Client: One glutamate stands out on this target, a bacterial DUF4145 domain-containing protein: a tyrosine, a lysine, a leucine and a glutamate from my 64-residue minibinder all gather around it.

The target is: MQHIFFVTNNSTTECFPPERLDFDATDIPKPLVASLTEAITCHSLECYIASALMVRRTLEELCKDRGATGKNLKERLASLGTKVVLPTELLEALDHLRLLGNDAAHIESQEYDKIGKPEVEIAVAFTKEVLKAVYQYSGLLDKLKGLKKTPGP

The starting binder is: MEIITPEEFNELYIKKDKYRRLYLKALEEGGKDAKKYYEAYMKYERYIKRKLKAIKKYLKKKKQ

Folding the sequences together gives this model.
């Protein structure tokens, strides 16, 4: 008898984390891939608090990899704009992800009980797009520019 | 293997996060107590990893 399942709504529910994630990890540093993959897995297991904590961990790893400075994650995210090429609105949106993770760490937070499937789906999706923009966009742009030079005649 | 609820799993992650933060803070403050916080962090990390591995193994069997 398998006993790993999470129980929901008075019945045992099978958990179905994706075996193959739709996340393309090309050129993304391994610590970020690891923490984001764990966030995705936790979300698929309906562990939304755990997922939000791993999103925050991914932001910490992003700041570390890009050399962002500051005494805490809030300051490091604020300084990230000098270390990456992202629109200001996206940089500001990262602070919302930090706050989600902070609330997830504190059962006593008024926002703790509001962290659920839709909130974490958005957080994970946004984190994926940020990592793609930081690590994959410039490489793709260089390849596109190479196509114009190569077929020139 | 034991049934674990999402709430129980979330609590493991809260503890892991707590001891990781304490470990990093202890390193900044000269390293006092850093080893004990790292050991606590690793305790929860290993337990979480075992549960995730068992879930993944179960899901592979189901697809065969």

Consultant: That is the target's Glu38. All structures and binding changes discussed here are computer predictions, not laboratory measurements.

Client: The binder's Tyr13, in its first helix, hydrogen-bonds to that glutamate and rests against target Cys42, Ala50 and Met54. How does Y13W affect recognition?

Consultant: Predicted recognition suffers badly, and the binder has no reliable placement. Tryptophan is probably too bulky here, and it lacks tyrosine's hydroxyl.

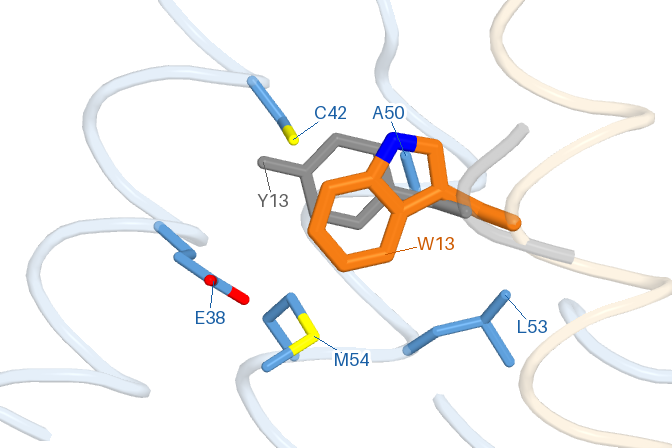
Y13W near target Glu38, Cys42 and Met54, with the old side chain gray, the new one orange and target residues blue. Each close-up shows one of several predicted models, with close polar atoms joined by dashes; only those that persist from model to model count as bonds in the text.

Client: Binder Arg20 lies against the target's like-charged Arg57 and forms salt bridges with Glu60 and Glu61. Would R20H make a stronger or weaker binder?

Consultant: Neither; the prediction is comparable. Histidine still touches Arg57, which gains a hydrogen bond from binder Tyr41. Less repulsion may offset the lost salt bridges. The mutation is not kept.

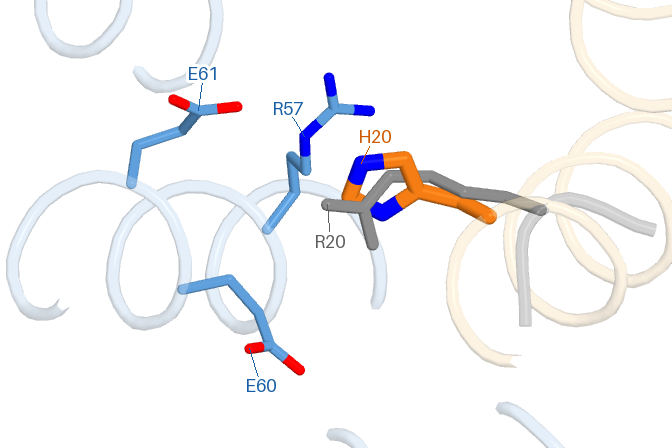
R20H beside target Arg57, Glu60 and Glu61.

Client: Is binding impaired by Y13M, which replaces the ring that reaches target Glu38?

Consultant: Yes, severely in the prediction, with no dependable bound arrangement. A flexible hydrophobic chain apparently cannot stand in for the ring and its hydroxyl.

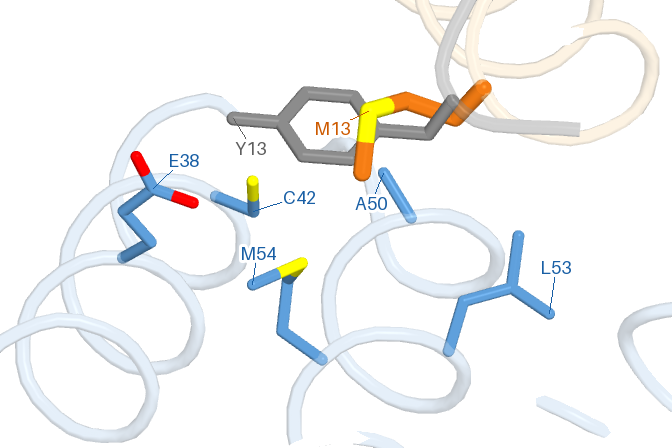
Y13M among target Glu38, Cys42, Ala50 and Met54.

Client: Binder Asp17 touches target Leu53. Is binding lost with D17L?

Consultant: Yes, predicted binding declines sharply. Leucine still touches Leu53, and binder Pro6 now meets target Cys47, so the contacts don't explain the drop.

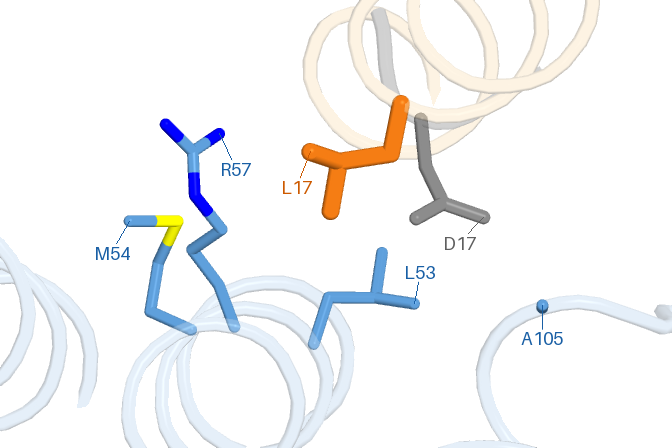
D17L near target Leu53, Met54 and Arg57.

Client: Early in the first helix, binder Pro6 only grazes target Leu45, Glu46 and Cys47. What does P6K do to recognition?

Consultant: Predicted recognition improves. Lysine lies along Glu46 and Cys47 and forms a salt bridge with Glu46. Its length and charge seem to suit this acidic loop residue, which proline hardly reaches. This becomes the working design.

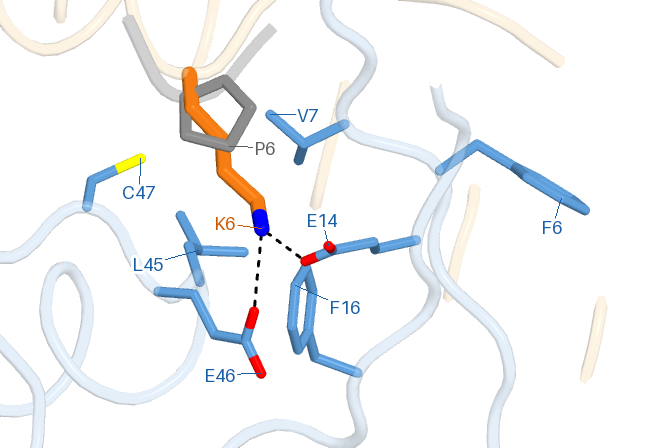
P6K beside target Leu45, Glu46 and Cys47.

Client: Binder Ile3 contacts target Phe5, binder Phe9 contacts target Cys47, and binder Lys63 has no steady partner. Is I3T/F9W/K63M stronger or weaker?

Consultant: Neither, as modelled, so it is set aside. Tryptophan adds target Ile4, but threonine only brushes Phe5 and methionine finds no partner. Binder Ile14 and Ile55 also lose target Ile107 and Leu45, respectively. Gains and losses may cancel.

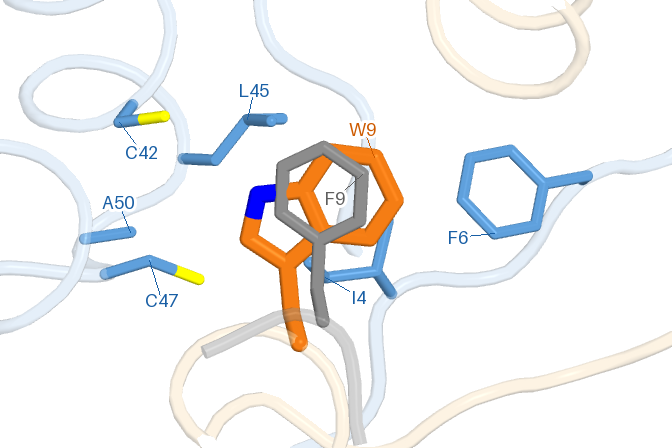
F9W near target Ile4, Phe6 and Cys47.

Client: Binder Arg21 sits near target Arg56, binder Glu28 skims target Lys71, and Ile55, in the binder's second helix, touches target Leu45. Does R21D/E28Y/I55Y impair binding?

Consultant: Yes, predicted binding is greatly impaired. No trustworthy complex emerges, and the blame cannot be assigned to any one mutation.

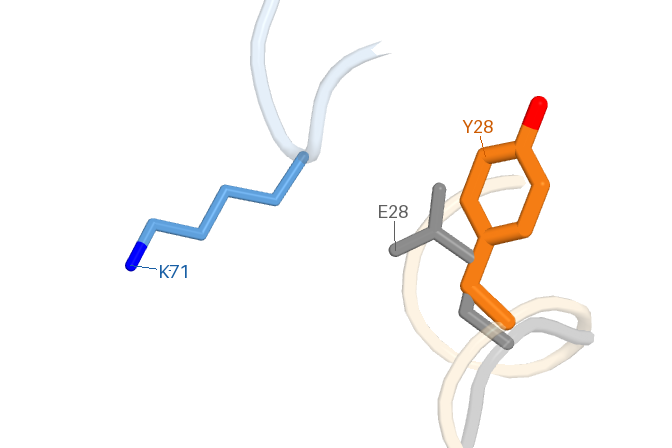
E28Y beside target Lys71, laid onto the earlier design's pose.

Client: Binder Ile14 touches target Ile49, Ile107 and Tyr112. In the working design, Asp17 pairs with target Arg56 as well as touching Leu53, while binder Leu59 grazes target Phe16. Is binding lost with I14L/D17Y/L59F?

Consultant: No, it's predicted to be preserved. Leucine meets target Ile49, Leu53 and Ala105, and phenylalanine meets target Cys15 and Pro17. Tyrosine lies against Leu53, Arg56 and Ala105, and its hydrogen bond to Arg56 may substitute for the salt bridge. The working design stays unchanged.

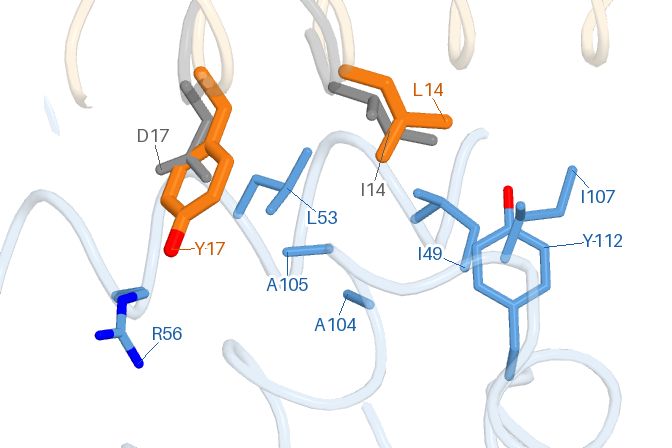
I14L/D17Y among target Ile49, Leu53, Arg56 and Ala105.

Client: Binder Lys56 has no lasting contact with the target. Can you help me understand how K56F affects recognition?

Consultant: Modelled recognition looks essentially the same. The ring reaches target Pro17 and Thr41, but this extra contact from the second helix seems to add little, and it isn't carried forward.

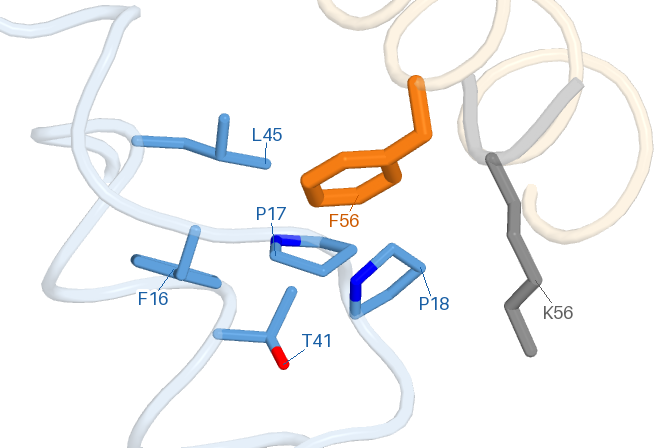
K56F near target Pro17 and Thr41.

Client: Binder Arg20 touches target Arg57 and pairs with Glu60, binder Arg21 is close to target Arg56, and binder Lys63 remains free. Would you call R20Y/R21Q/K63A stronger or weaker?

Consultant: Stronger, by prediction. Tyrosine rests against Arg57, glutamine hydrogen-bonds to Glu60, and alanine has no steady contact. Binder Tyr41 also bonds to Arg57 and binder Glu7 reaches target Tyr112, though binder Ile14 loses target Ile107. Removing two positive charges opposite the target's arginines plausibly helps, but this design cannot separate the mutations. All three join P6K in the working design.

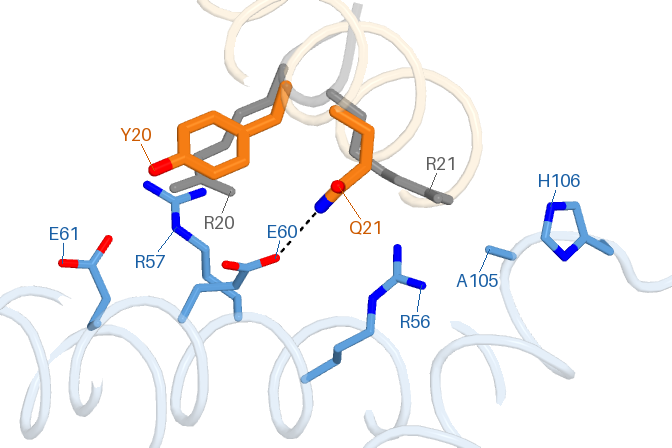
R20Y/R21Q facing target Arg56, Arg57 and Glu60.

Client: Binder Lys16 forms a salt bridge with target Glu38. Is binding impaired by K16F?

Consultant: Yes, it's expected to be impaired. Phenylalanine only skims target Met54 and Arg57. Binder Tyr41 loses its hydrogen bond, although binder Tyr20 gains target Glu60. The likely cost is trading a charge pair for a ring with little to rest on.

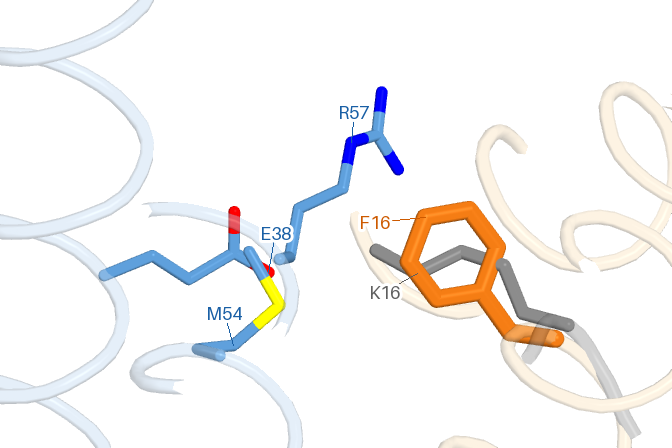
K16F near target Glu38, Met54 and Arg57.

Client: Binder Glu28 now lies against target Lys71. Is binding lost with E28D?

Consultant: No, predicted binding holds. The shorter aspartate hardly reaches Lys71, suggesting that this outlying contact matters little. The working design keeps glutamate.

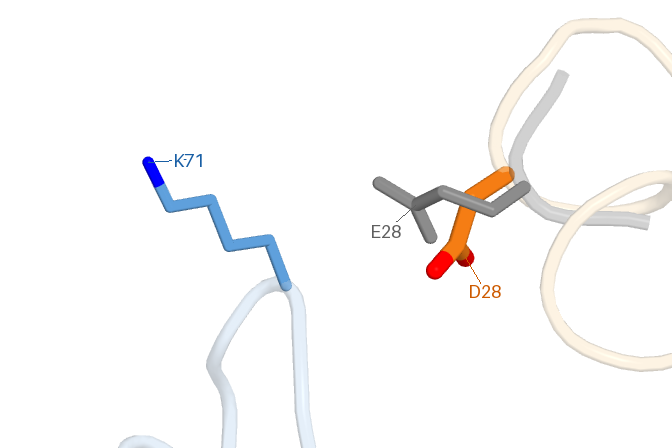
E28D beside target Lys71.

Client: Binder Tyr13 still bonds to target Glu38 amid Cys42, Ala50 and Met54. How does recognition respond to Y13I?

Consultant: It suffers greatly in the prediction. Isoleucine touches target Ala50, Leu53 and Met54 but misses Glu38 and Cys42, and new contacts from binder Phe9, Ile14 and Lys16 don't compensate. Taken with tryptophan and methionine, this suggests that the pocket needs both a ring of tyrosine's size and a hydroxyl for Glu38.

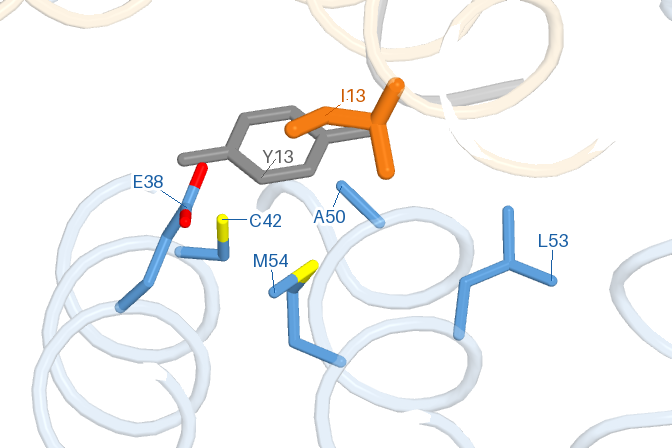
Y13I among target Glu38, Ala50, Leu53 and Met54.

Client: Binder Gln21 hydrogen-bonds to target Glu60. Would Q21R, restoring the original residue, be stronger or weaker?

Consultant: Weaker, as computed. Arginine loses that bond and presses against target Arg56, where like charges presumably repel. This single reversal supports giving glutamine a share of the earlier gain.

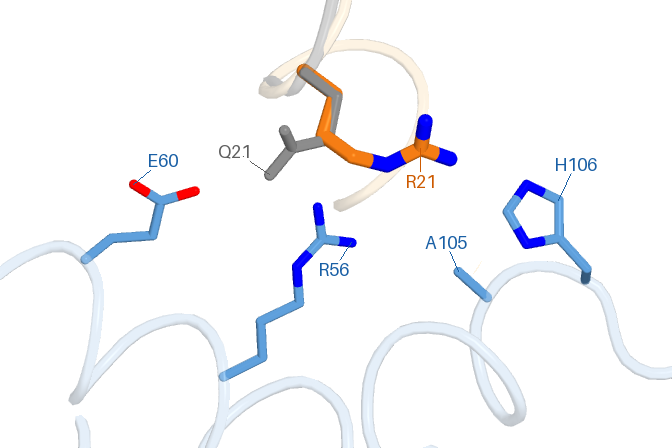
Q21R near target Arg56 and Glu60.

Client: Binder Asp17 touches target Leu53 and pairs with Arg56. Does D17Q impair binding?

Consultant: Yes, modelled binding is impaired. Glutamine keeps Leu53 but loses the salt bridge, and added contacts from the binder's second helix don't make up for it. Engaging Arg56 may be what counts: aspartate does so here, as does tyrosine in its combined design, whereas leucine and glutamine don't.

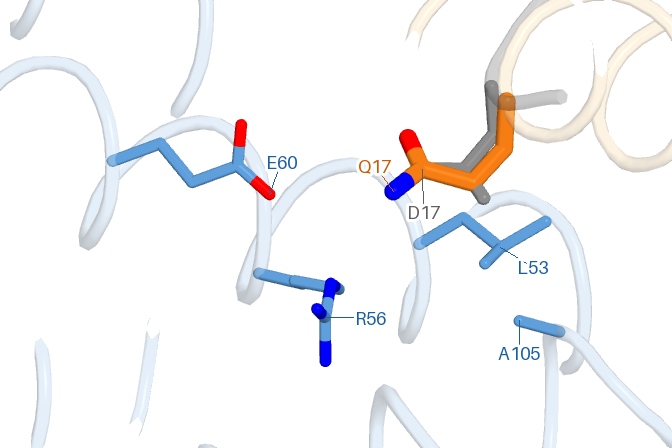
D17Q beside target Leu53 and Arg56.

Client: Binder Lys6 holds target Glu46 and Cys47, while binder Glu11 and Tyr20 touch target Tyr112 and Arg57, respectively. Is binding lost with K6E/E11N/Y20L?

Consultant: Yes, predicted binding falls steeply, and the binder cannot be placed with confidence. Glutamate facing Glu46 could turn attraction into repulsion, but the other two mutations may also contribute.

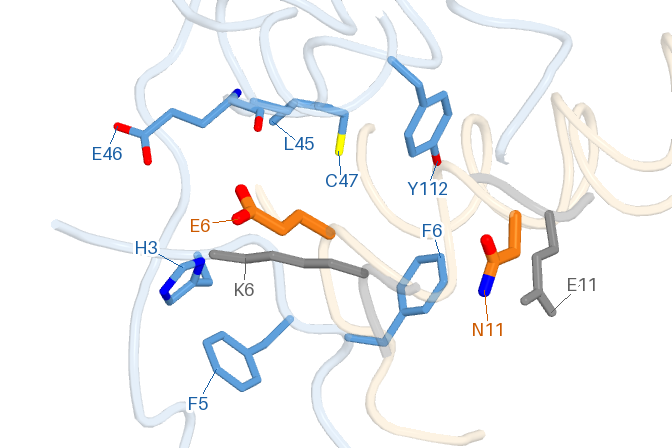
K6E/E11N near target Glu46, Cys47 and Tyr112.

Client: Binder Tyr20 rests on target Arg57, binder Leu24 just brushes target Glu60 and Arg76, and binder Lys62 has no steady partner. What is the effect of Y20R/L24F/K62F on recognition?

Consultant: Predicted recognition suffers. Arginine regains the Glu60 salt bridge but puts positive charge beside Arg57 again, and neither phenylalanine finds a lasting contact. Binder Leu52 gains target Glu38, while binder Tyr41 and Glu7 lose their partners. Repulsion may contribute, but the arginine isn't isolated here, and replacing it alone with histidine makes little difference.

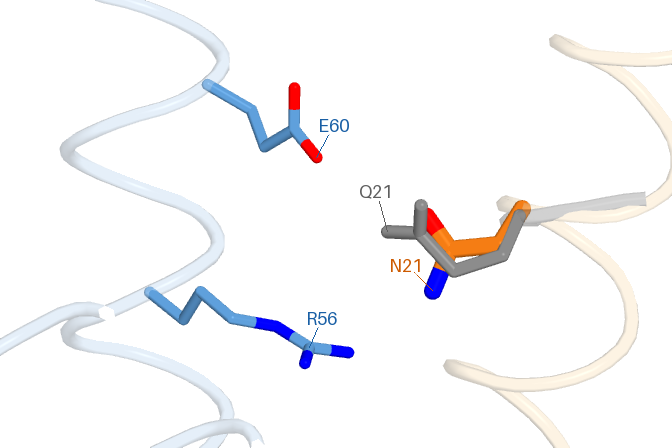
I need to correct the order: Q21N comes before that design, and both are compared with the same working design.

Client: Then take Q21N, which shortens the binder side chain that hydrogen-bonds to target Glu60. Is it stronger or weaker?

Consultant: Weaker, by prediction. Asparagine scarcely reaches target Arg56 or Glu60, and binder Glu7 loses target Tyr112. The amide is the same, so reach probably matters.

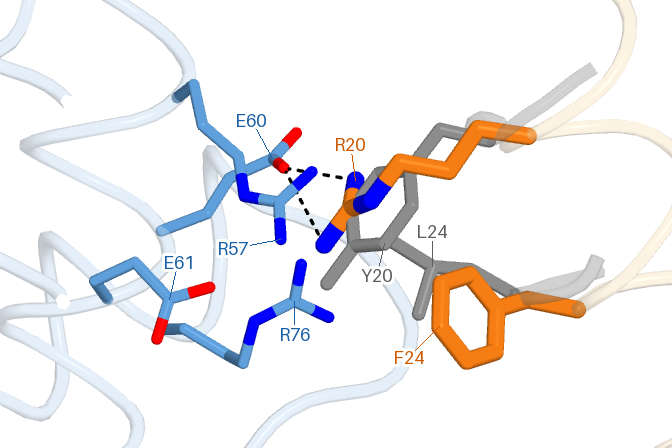
Y20R/L24F near target Arg57, Glu60 and Arg76.

Client: Which design is best overall?

Consultant: The predictions favor P6K/R20Y/R21Q/K63A, which ranks above the start and has a confidently modelled interface.

Its sequence is: MEIITKEEFNELYIKKDKYYQLYLKALEEGGKDAKKYYEAYMKYERYIKRKLKAIKKYLKKKAQ

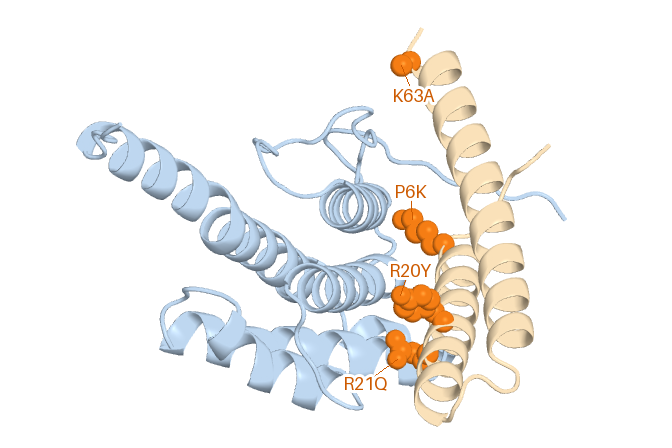
The whole final complex, with the target pale blue, the binder pale orange and the side chains that differ from the start as orange spheres.

Client: What does this target want from a binder?

Consultant: The predictions favor an interface carried by the binder's first helix. At its centre, Tyr13 and Lys16 give target Glu38 a hydrogen bond and a salt bridge. Nearby, binder Phe9 and Ile14 supply hydrophobic contact, and binder Asn10 bonds to the backbone of target Ala50.

They also favor lysine at binder position 6 for target Glu46, aspartate at 17 for target Arg56, and glutamine at 21, neutral and long enough to reach target Glu60. Tyrosine at 20 fits against target Arg57, though its own contribution is uncertain.

They argue against replacing binder Tyr13, giving up salt bridges with nothing in return, shortening Gln21, or placing arginine opposite target Arg56. Extra aromatic contacts from the second helix bring no clear predicted gain.